# Mutations in a minibinder against a PTS EIIA type-2 domain

The target is a PTS EIIA type-2 domain-containing protein from unclassified Candidatus Omnitrophota.

Target sequence: MQARLSDFFKKDFCSLDLKAATKEGAIREIAALLSKSGKLKDNERFVSDLLGKWRHNPGCFDKKTAIAHSLSESVDGLVAGFGRSKNGIDFNAPDCEKANLVFLIGANPRDLDIYLVMLAKLSKLLSEEFFRRELSSAVTHSEIISIIKRFEVR

Starting binder: MSRRDRDDDDDASDMLEKLIKELRDILRDPDGDNFERILDIFMEALQDALKSDDLSDSERKLLEKLLKEIRKVKKKVRKRRES

Here is the predicted structure of the unmutated complex.
Amino acid sequence: MQARLSDFFKKDFCSLDLKAATKEGAIREIAALLSKSGKLKDNERFVSDLLGKWRHNPGCFDKKTAIAHSLSESVDGLVAGFGRSKNGIDFNAPDCEKANLVFLIGANPRDLDIYLVMLAKLSKLLSEEFFRRELSSAVTHSEIISIIKRFEVR
Amino acid sequence: MSRRDRDDDDDASDMLEKLIKELRDILRDPDGDNFERILDIFMEALQDALKSDDLSDSERKLLEKLLKEIRKVKKKVRKRRES
Repeated sequence: MQARLSDFFKKDFCSLDLKAATKEGAIREIAALLSKSGKLKDNERFVSDLLGKWRHNPGCFDKKTAIAHSLSESVDGLVAGFGRSKNGIDFNAPDCEKANLVFLIGANPRDLDIYLVMLAKLSKLLSEEFFRRELSSAVTHSEIISIIKRFEVR
Repeated sequence: MSRRDRDDDDDASDMLEKLIKELRDILRDPDGDNFERILDIFMEALQDALKSDDLSDSERKLLEKLLKEIRKVKKKVRKRRES
């Protein structure tokens, strides 16, 4: 298992200022960034896969963070995106604070192992308050990637 | 050399145990709220994968075994937290 989060999170797939206030809006915004990867065969199908799978699941992780994830035939390999919201994204769940940090992970079903490992690695980093605080304070897209790189190799 | 390494069913079971052990090594701290949340994420991902029409029989068996093992781990974690 040599794959790293920083193999998939790139500065072009990050937003420092999500405009959406809703789960659907945030997913669409981050997926639009991921369309630049060349790894999405059908962008709308990818968004539909995410929204259909999570319609009744809040998608929230904890501590004002959310991880939206789905296997999708529309993905070549694995894609990873990030968005930050000053005002927070409403995930419409009683047990879920509005999310200021939103992650999006999509993968082809053929890449299930990598998908599960990346979700585990990301979830582990998001459990660390200092990691979340660094992401919240970053001022450039390159800083987001540098933060991920520093924390995943510790 | 282990006798268990040569059976096809044993080989599939060994792959599954290796994957589970690797996930546990990544997480390192199985007692926190984060660990149970990660198990929930994994269960959701595996249940989603099992809906695919394109799974081979061996892939389906692997996913079903993995889901079953994660359920067992989740039960043990909840039991420790309740005591």

All structures and binding effects described here are computed predictions, not laboratory measurements.

## 1. R37L+L46Y+D48E+A49V

The starting binder is the first baseline. On its helix 2, R37 hydrogen-bonds to the target's F61 backbone and forms a salt bridge with target D62. Binder L46 grazes target L116, D48 pairs with target K53, and A49 rests on target L112.

After these mutations, the binder is predicted to lose much of its affinity, and they are dropped. No reliable pose emerges. Added bulk at binder positions 46 and 49 may crowd the interface, but no mutation is isolated.

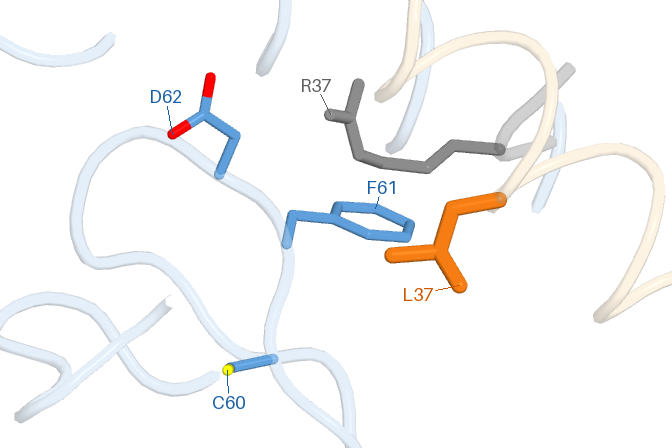
R37L beside target C60, F61 and D62, with the old side chain gray, the new one orange and target residues blue. Only one of the repeated predictions is pictured each time, with dashes for its possible hydrogen bonds; the text counts only contacts that most of the models share.

## 2. L23I+I26T+A45K+L46Y

On binder helix 1, L23 has no steady target contact and I26 lies against target A120. On helix 2, A45 meets target Y115 and L46 skims target L116.

This mutant should bind far less avidly than the baseline and is discarded. Its placement is uncertain, but a long, charged lysine plausibly fits poorly where alanine meets an aromatic ring.

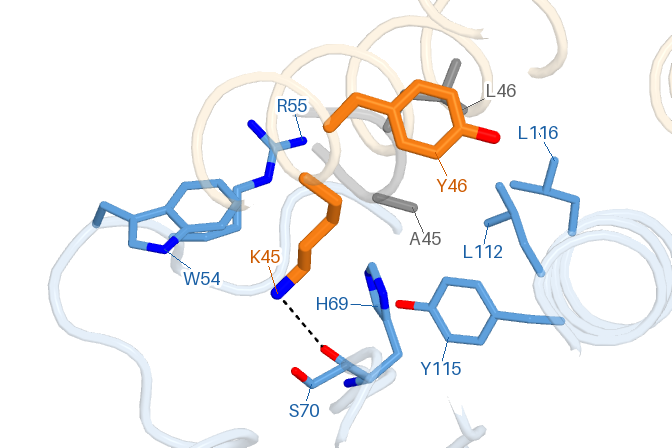
A45K and L46Y near target L112, Y115 and L116.

## 3. R37G+E44G+A45I+S52N

Binder R37 engages target F61 and D62, E44 hydrogen-bonds to target N57, and A45 sits against target Y115. Binder loop residue S52 has no lasting partner.

With these mutations, the binder may well bind much less avidly, so the baseline stands. The model finds no convincing arrangement. The glycines could destabilize helix 2, and isoleucine may be too large at position 45.

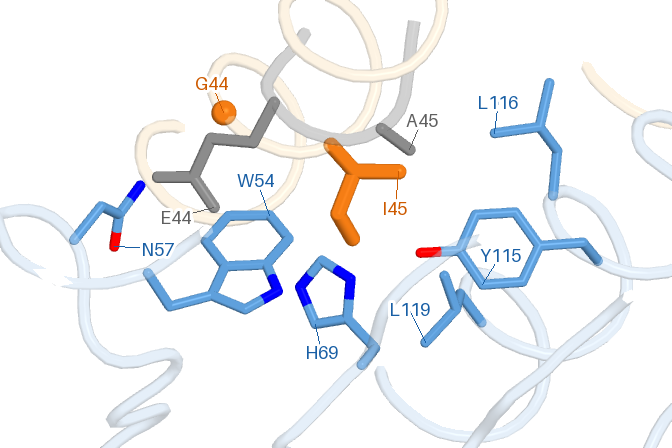
A45I and E44G near target N57, H69 and Y115.

## 4. S52N

This candidate changes only binder S52, which makes no steady contact with the target.

Predicted binding is about on par with the baseline, and the mutation is not retained. Asparagine also stays clear of the target, which probably explains why exchanging these small polar residues matters little.

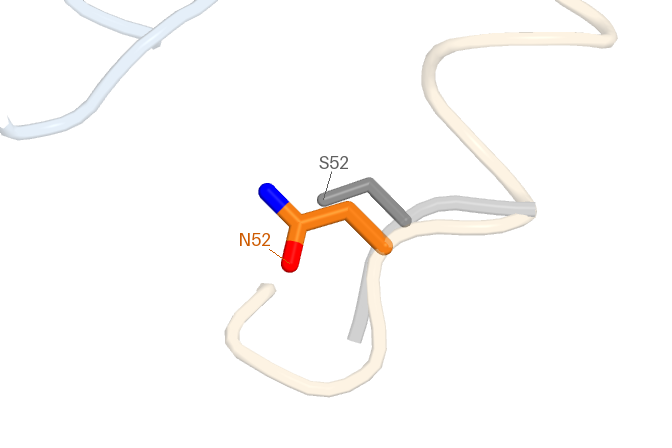
S52N, with the old binder laid onto the new pose and no target residue close enough to draw.

## 5. L23F+L27A+R28K+I41K

Binder L23 and L27, on helix 1, and R28, in the following loop, have no regular target partners. I41, on helix 2, nestles against target F61 and L119.

Once these mutations are made, the modelled interaction is severely undermined, and the baseline is kept. No dependable pose results. Burying lysine against nonpolar residues is a likely cost, though the helix 1 changes could also disturb the fold.

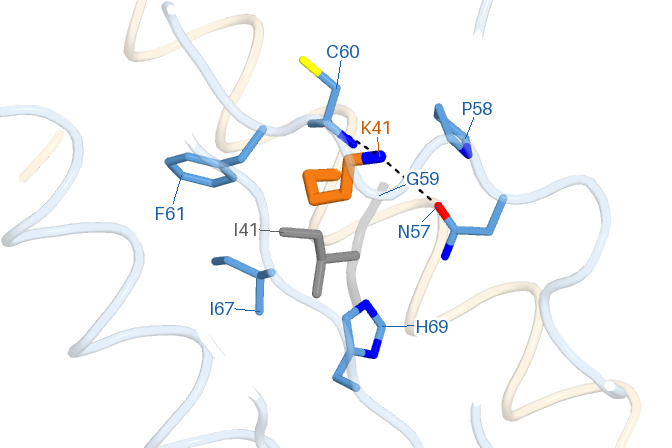
I41K near target F61, I67 and H69.

## 6. L23Y+N34Y+I41N+E44H

Binder L23 lacks a stable target contact. Along helix 2, N34 touches target F61 and S127, I41 meets target F61 and L119, and E44 hydrogen-bonds to target N57.

After these substitutions, the binder is expected to show a large loss in affinity, and none is kept. The complex cannot be placed with confidence. A polar residue again replaces I41, consistent with a need for hydrophobic packing there, but not proof of it.

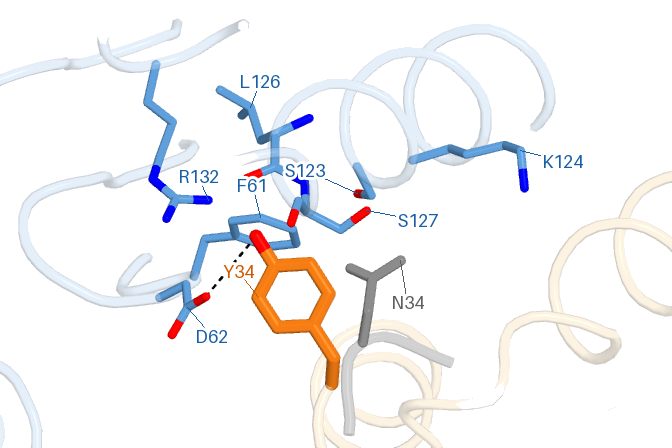
N34Y near target F61, S123 and S127.

## 7. L23V+D48E+S52F+L63M

Binder L23 and S52 hold no steady target contacts. D48 forms a salt bridge with target K53, and L63, on helix 3, leans on target L112.

This mutant should bind about as well as the baseline, which stays in place. Binder F52 now lies against target L71, E73 and P109, while E48 only brushes target K53. Binder M63 keeps the contact with target L112, and V23 remains out of reach. New packing may offset the lost salt bridge, or neither may matter much.

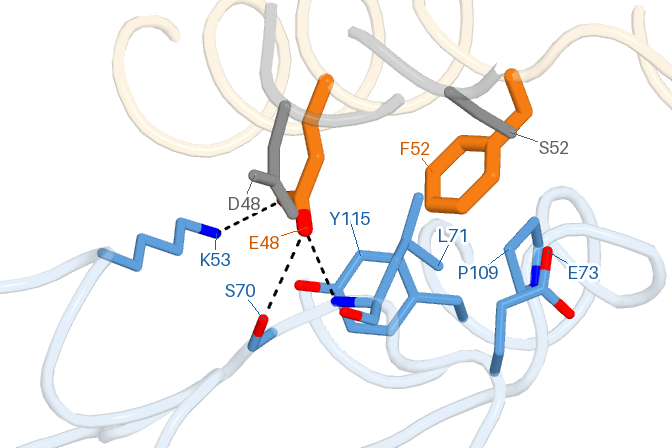
D48E and S52F near target K53, L71, E73 and P109.

## 8. L19A+L23D+I41V+E44G

Binder L19 and L23, on helix 1, make no persistent target contact. I41 sits against target F61 and L119, and E44 bonds to target N57.

With this set, the binder may well bind far less avidly, and the candidate is dropped. No trustworthy pose is found. Removing the leucines could loosen the helical bundle, while the smaller helix 2 residues could leave gaps at the interface.

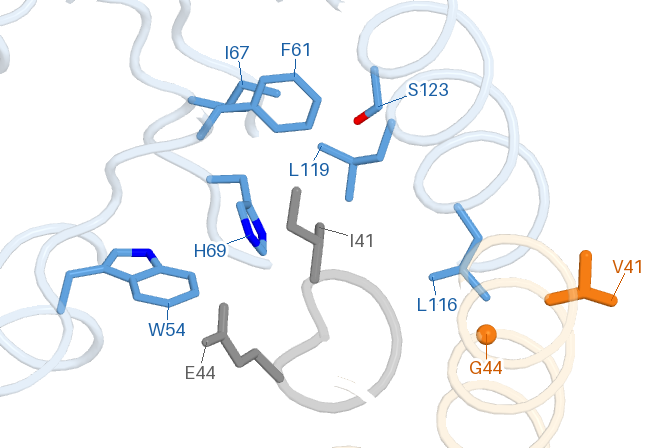
I41V and E44G, laid onto the baseline pose, near target F61, H69 and L119.

## 9. E22V+L27Q+I38Y+L63Y

Binder E22 and L27 have no consistent target partners. I38, on helix 2, fits against target F61 and S123, and L63 touches target L112.

The prediction is for much looser binding, leaving the baseline unchanged. Without a credible pose the cause is unclear, although the tyrosines may be too large for sites that hold aliphatic side chains.

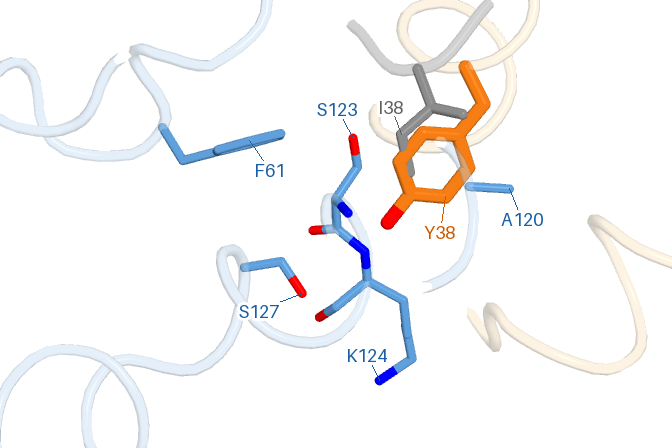
I38Y near target F61, S123 and K124.

## 10. L23K

Only binder L23 changes, a helix 1 residue without a steady target contact.

Once L23K is made, the predicted interaction is weakened, and leucine is retained. No reliable pose forms. The original contacts do not explain this, but leucine may support the binder's core or face a surface unsuited to charge.

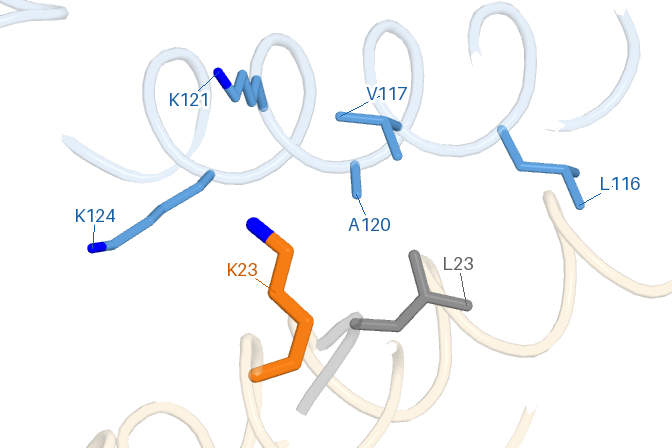
L23K, laid onto the baseline pose, near target L116, V117 and A120.

## 11. E22A+R37P+F42L+S52N

Binder E22 and S52 make no lasting target contact. R37 has its hydrogen bond to the target's F61 backbone and its salt bridge with target D62, and F42, on helix 2, lies on target A120.

After these mutations, the binder is predicted to gain affinity, and it becomes the baseline. Binder P37 rests against target F61 and D62 without arginine's polar bonds, so those are evidently dispensable here. Binder L42 still meets target A120, N52 grazes target P109, and A22 has no partner.

Proline can be tolerated near the start of a helix, and leucine may seat more closely than phenylalanine. Neither can be credited separately; only S52N has been tried alone, with little effect.

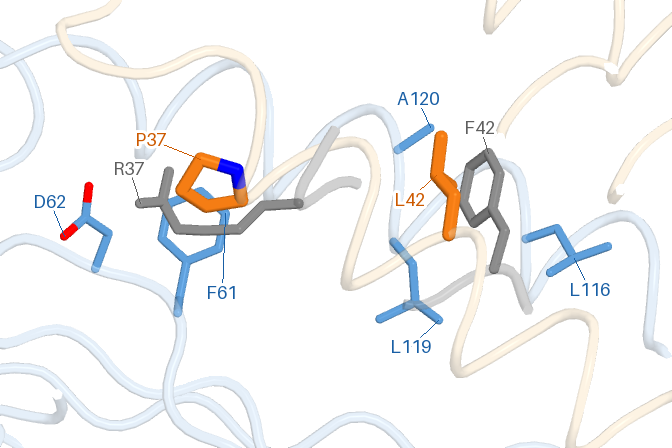
R37P and F42L near target F61, D62 and A120.

## 12. M15R

In the new baseline, M15 on binder helix 1 lies against target D113.

The M15R mutant should bind far more avidly, and it takes over as the baseline. Arginine preserves the packing and adds a salt bridge with target D113. This is the only change, and the likely explanation is that a positive side chain complements a carboxylate that methionine could only touch.

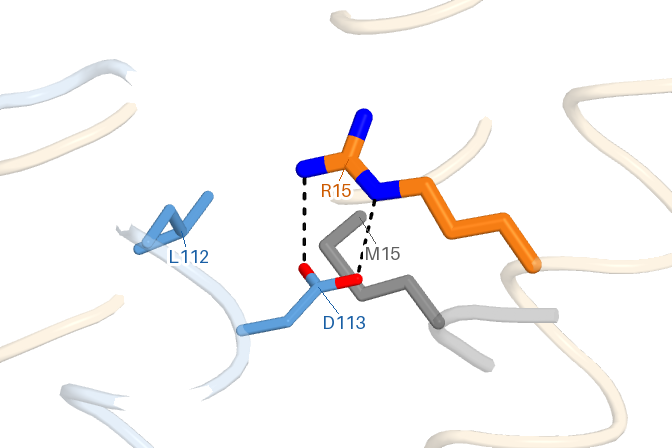
M15R beside target L112 and D113.

## 13. R15M+I38F+E44S+D48N

Binder R15 pairs with target D113, and I38 contacts target F61, S123 and K124. In this baseline, binder E44 hydrogen-bonds to target H69, while D48 skims target S70 and L71.

With these mutations, the binder may well bind much less avidly, and they are discarded. The pose shifts: binder M15 moves to target L116, F38 leaves target F61 for A120 and S123, and S44 only brushes target H69. N48 keeps its light contacts, but binder L19 and I26 lose packing. Undoing the salt bridge probably contributes, given candidate 12.

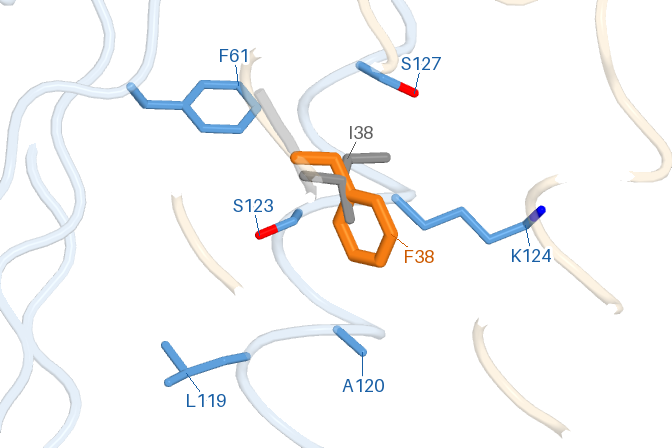
I38F near target F61, A120 and S123.

## 14. L19I

Binder L19, one helical turn from R15, also rests against target D113.

Binding is predicted to be looser than the baseline, so leucine stays. Isoleucine still touches target D113, but binder P37 loses contact with target D62. Branching closer to the backbone may subtly change how the helices sit, though the local contacts offer no clear explanation.

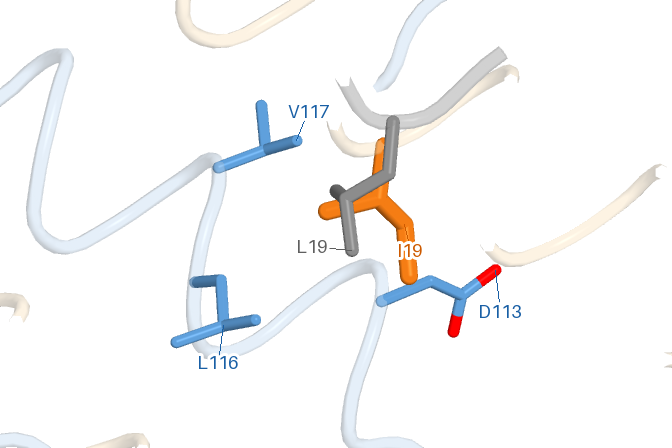
L19I near target D113, L116 and V117.

## 15. I26L+L27H+L42F+E44P

Binder I26 contacts target V117, A120 and K121, and its backbone hydrogen-bonds to target K124, which binder L27 grazes. Binder L42 meets target A120, and E44 bonds to target H69.

Once these mutations are made, the computed interaction is greatly undermined, and the baseline holds. No convincing pose remains. Unlike position 37, position 44 lies well inside helix 2, where proline could break the backbone hydrogen bonding.

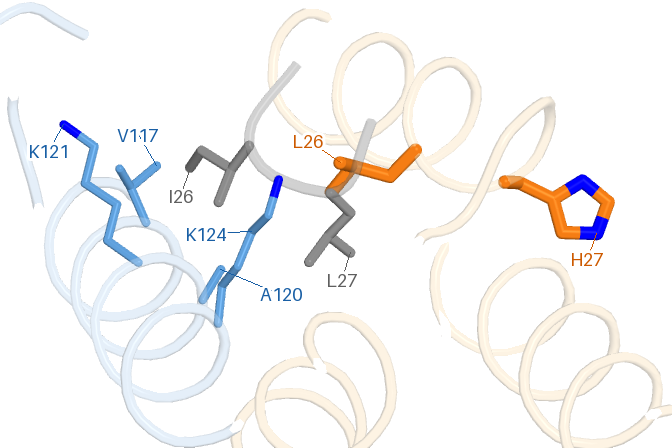
I26L and L27H, laid onto the baseline pose, near target V117, A120, K121 and K124.

## 16. L23I+I26Q+L42P+A49N

Binder L23 lightly touches target L116, V117 and A120, and I26 covers target V117, A120 and K121. Binder L42 sits on target A120, and A49 on target L112.

After these changes, a large loss in affinity is expected, and the candidate is set aside. In a shifted pose, binder Q26 hydrogen-bonds to target Q2 and K121, and N49 to target Y115 and the L71 backbone. Binder P42 meets target L116 and A120, and I23 grazes target V117. However, binder P37 and I38 both leave target F61. The new hydrogen bonds apparently cannot make up for lost nonpolar packing and a possibly distorted helix.

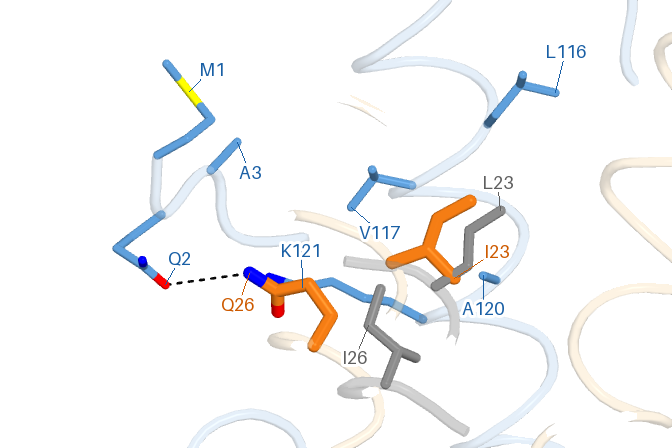
I26Q and L23I near target Q2, V117, A120 and K121.

## 17. I38F+E44Q+D48H+A49S

All these positions lie on binder helix 2. I38 contacts target F61, S123 and K124, E44 bonds to target H69, D48 brushes target S70 and L71, and A49 meets target L112.

This mutant should bind far less avidly than the baseline and is not retained. Binder F38 keeps target F61 and S123 but loses K124, and Q44 no longer bonds to target H69. Binder H48 lies on target L71, and S49 stays on target L112. Elsewhere, binder I26 loses target V117 and P37 loses target D62, while L19 gains target L116. The aromatic ring and the missing hydrogen bond are both plausible causes.

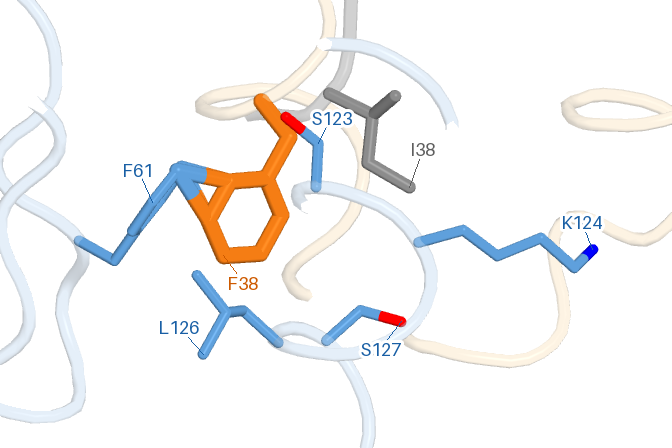
I38F near target F61, S123 and K124.

## 18. L23E

Binder L23 sits at the edge of the nonpolar patch formed by target L116, V117 and A120.

With L23E, the binder may well bind far less avidly, and the baseline is unchanged. Glutamate makes no steady target contact. Binder I26 loses target V117, K121 and its bond to K124, although L19 picks up target L116. Since lysine also lowers predicted binding while valine is tolerated in candidate 7, position 23 probably needs an uncharged, nonpolar side chain to hold helix 1 in place.

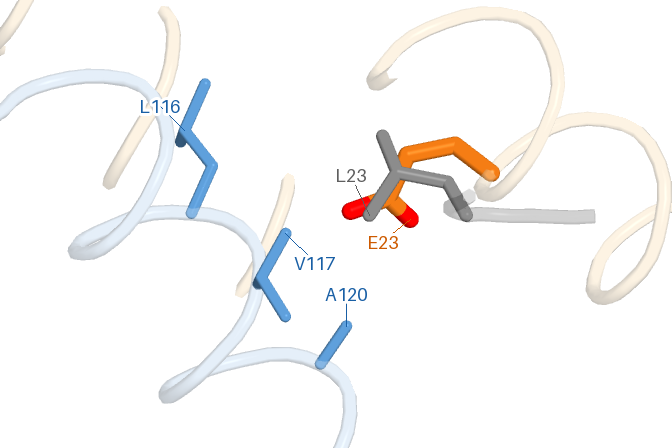
L23E near target L116, V117 and A120.

## Final design and target preferences

The best design is candidate 12, which carries M15R+E22A+R37P+F42L+S52N and is predicted to bind far more tightly than the starting binder, with a confidently modelled interface.

Final binder: MSRRDRDDDDDASDRLEKLIKALRDILRDPDGDNFEPILDILMEALQDALKNDDLSDSERKLLEKLLKEIRKVKKKVRKRRES

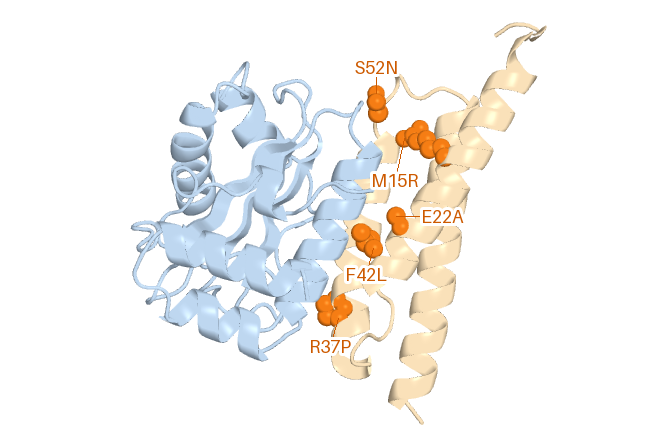
The final complex, with the target pale blue, the binder pale orange and side chains that differ from the start as orange spheres.

The predictions favor a largely nonpolar binding face with polar partners at its edges. Binder P37, I38 and I41 gather around target F61, with I41 also reaching target I67 and L119. Along the target helix from L112 to K124, aliphatic side chains suit binder positions 19, 26, 42, 46 and 63, and small alanines at 45 and 49 fit against target Y115 and L112.

The clearest single gain comes from arginine at binder position 15, opposite target D113. Binder E44 and N34 add hydrogen bonds to target H69 and the S127 backbone, although their separate value is untested. Binder position 52 accepts varied side chains.

Single mutations argue against charge at binder position 23 and isoleucine at 19. Evidence from combined mutations is less certain, but it disfavors aromatic residues at 38 and 46, polar residues at 26 and 41, larger residues at 45, and glycine or proline in the middle of helix 2.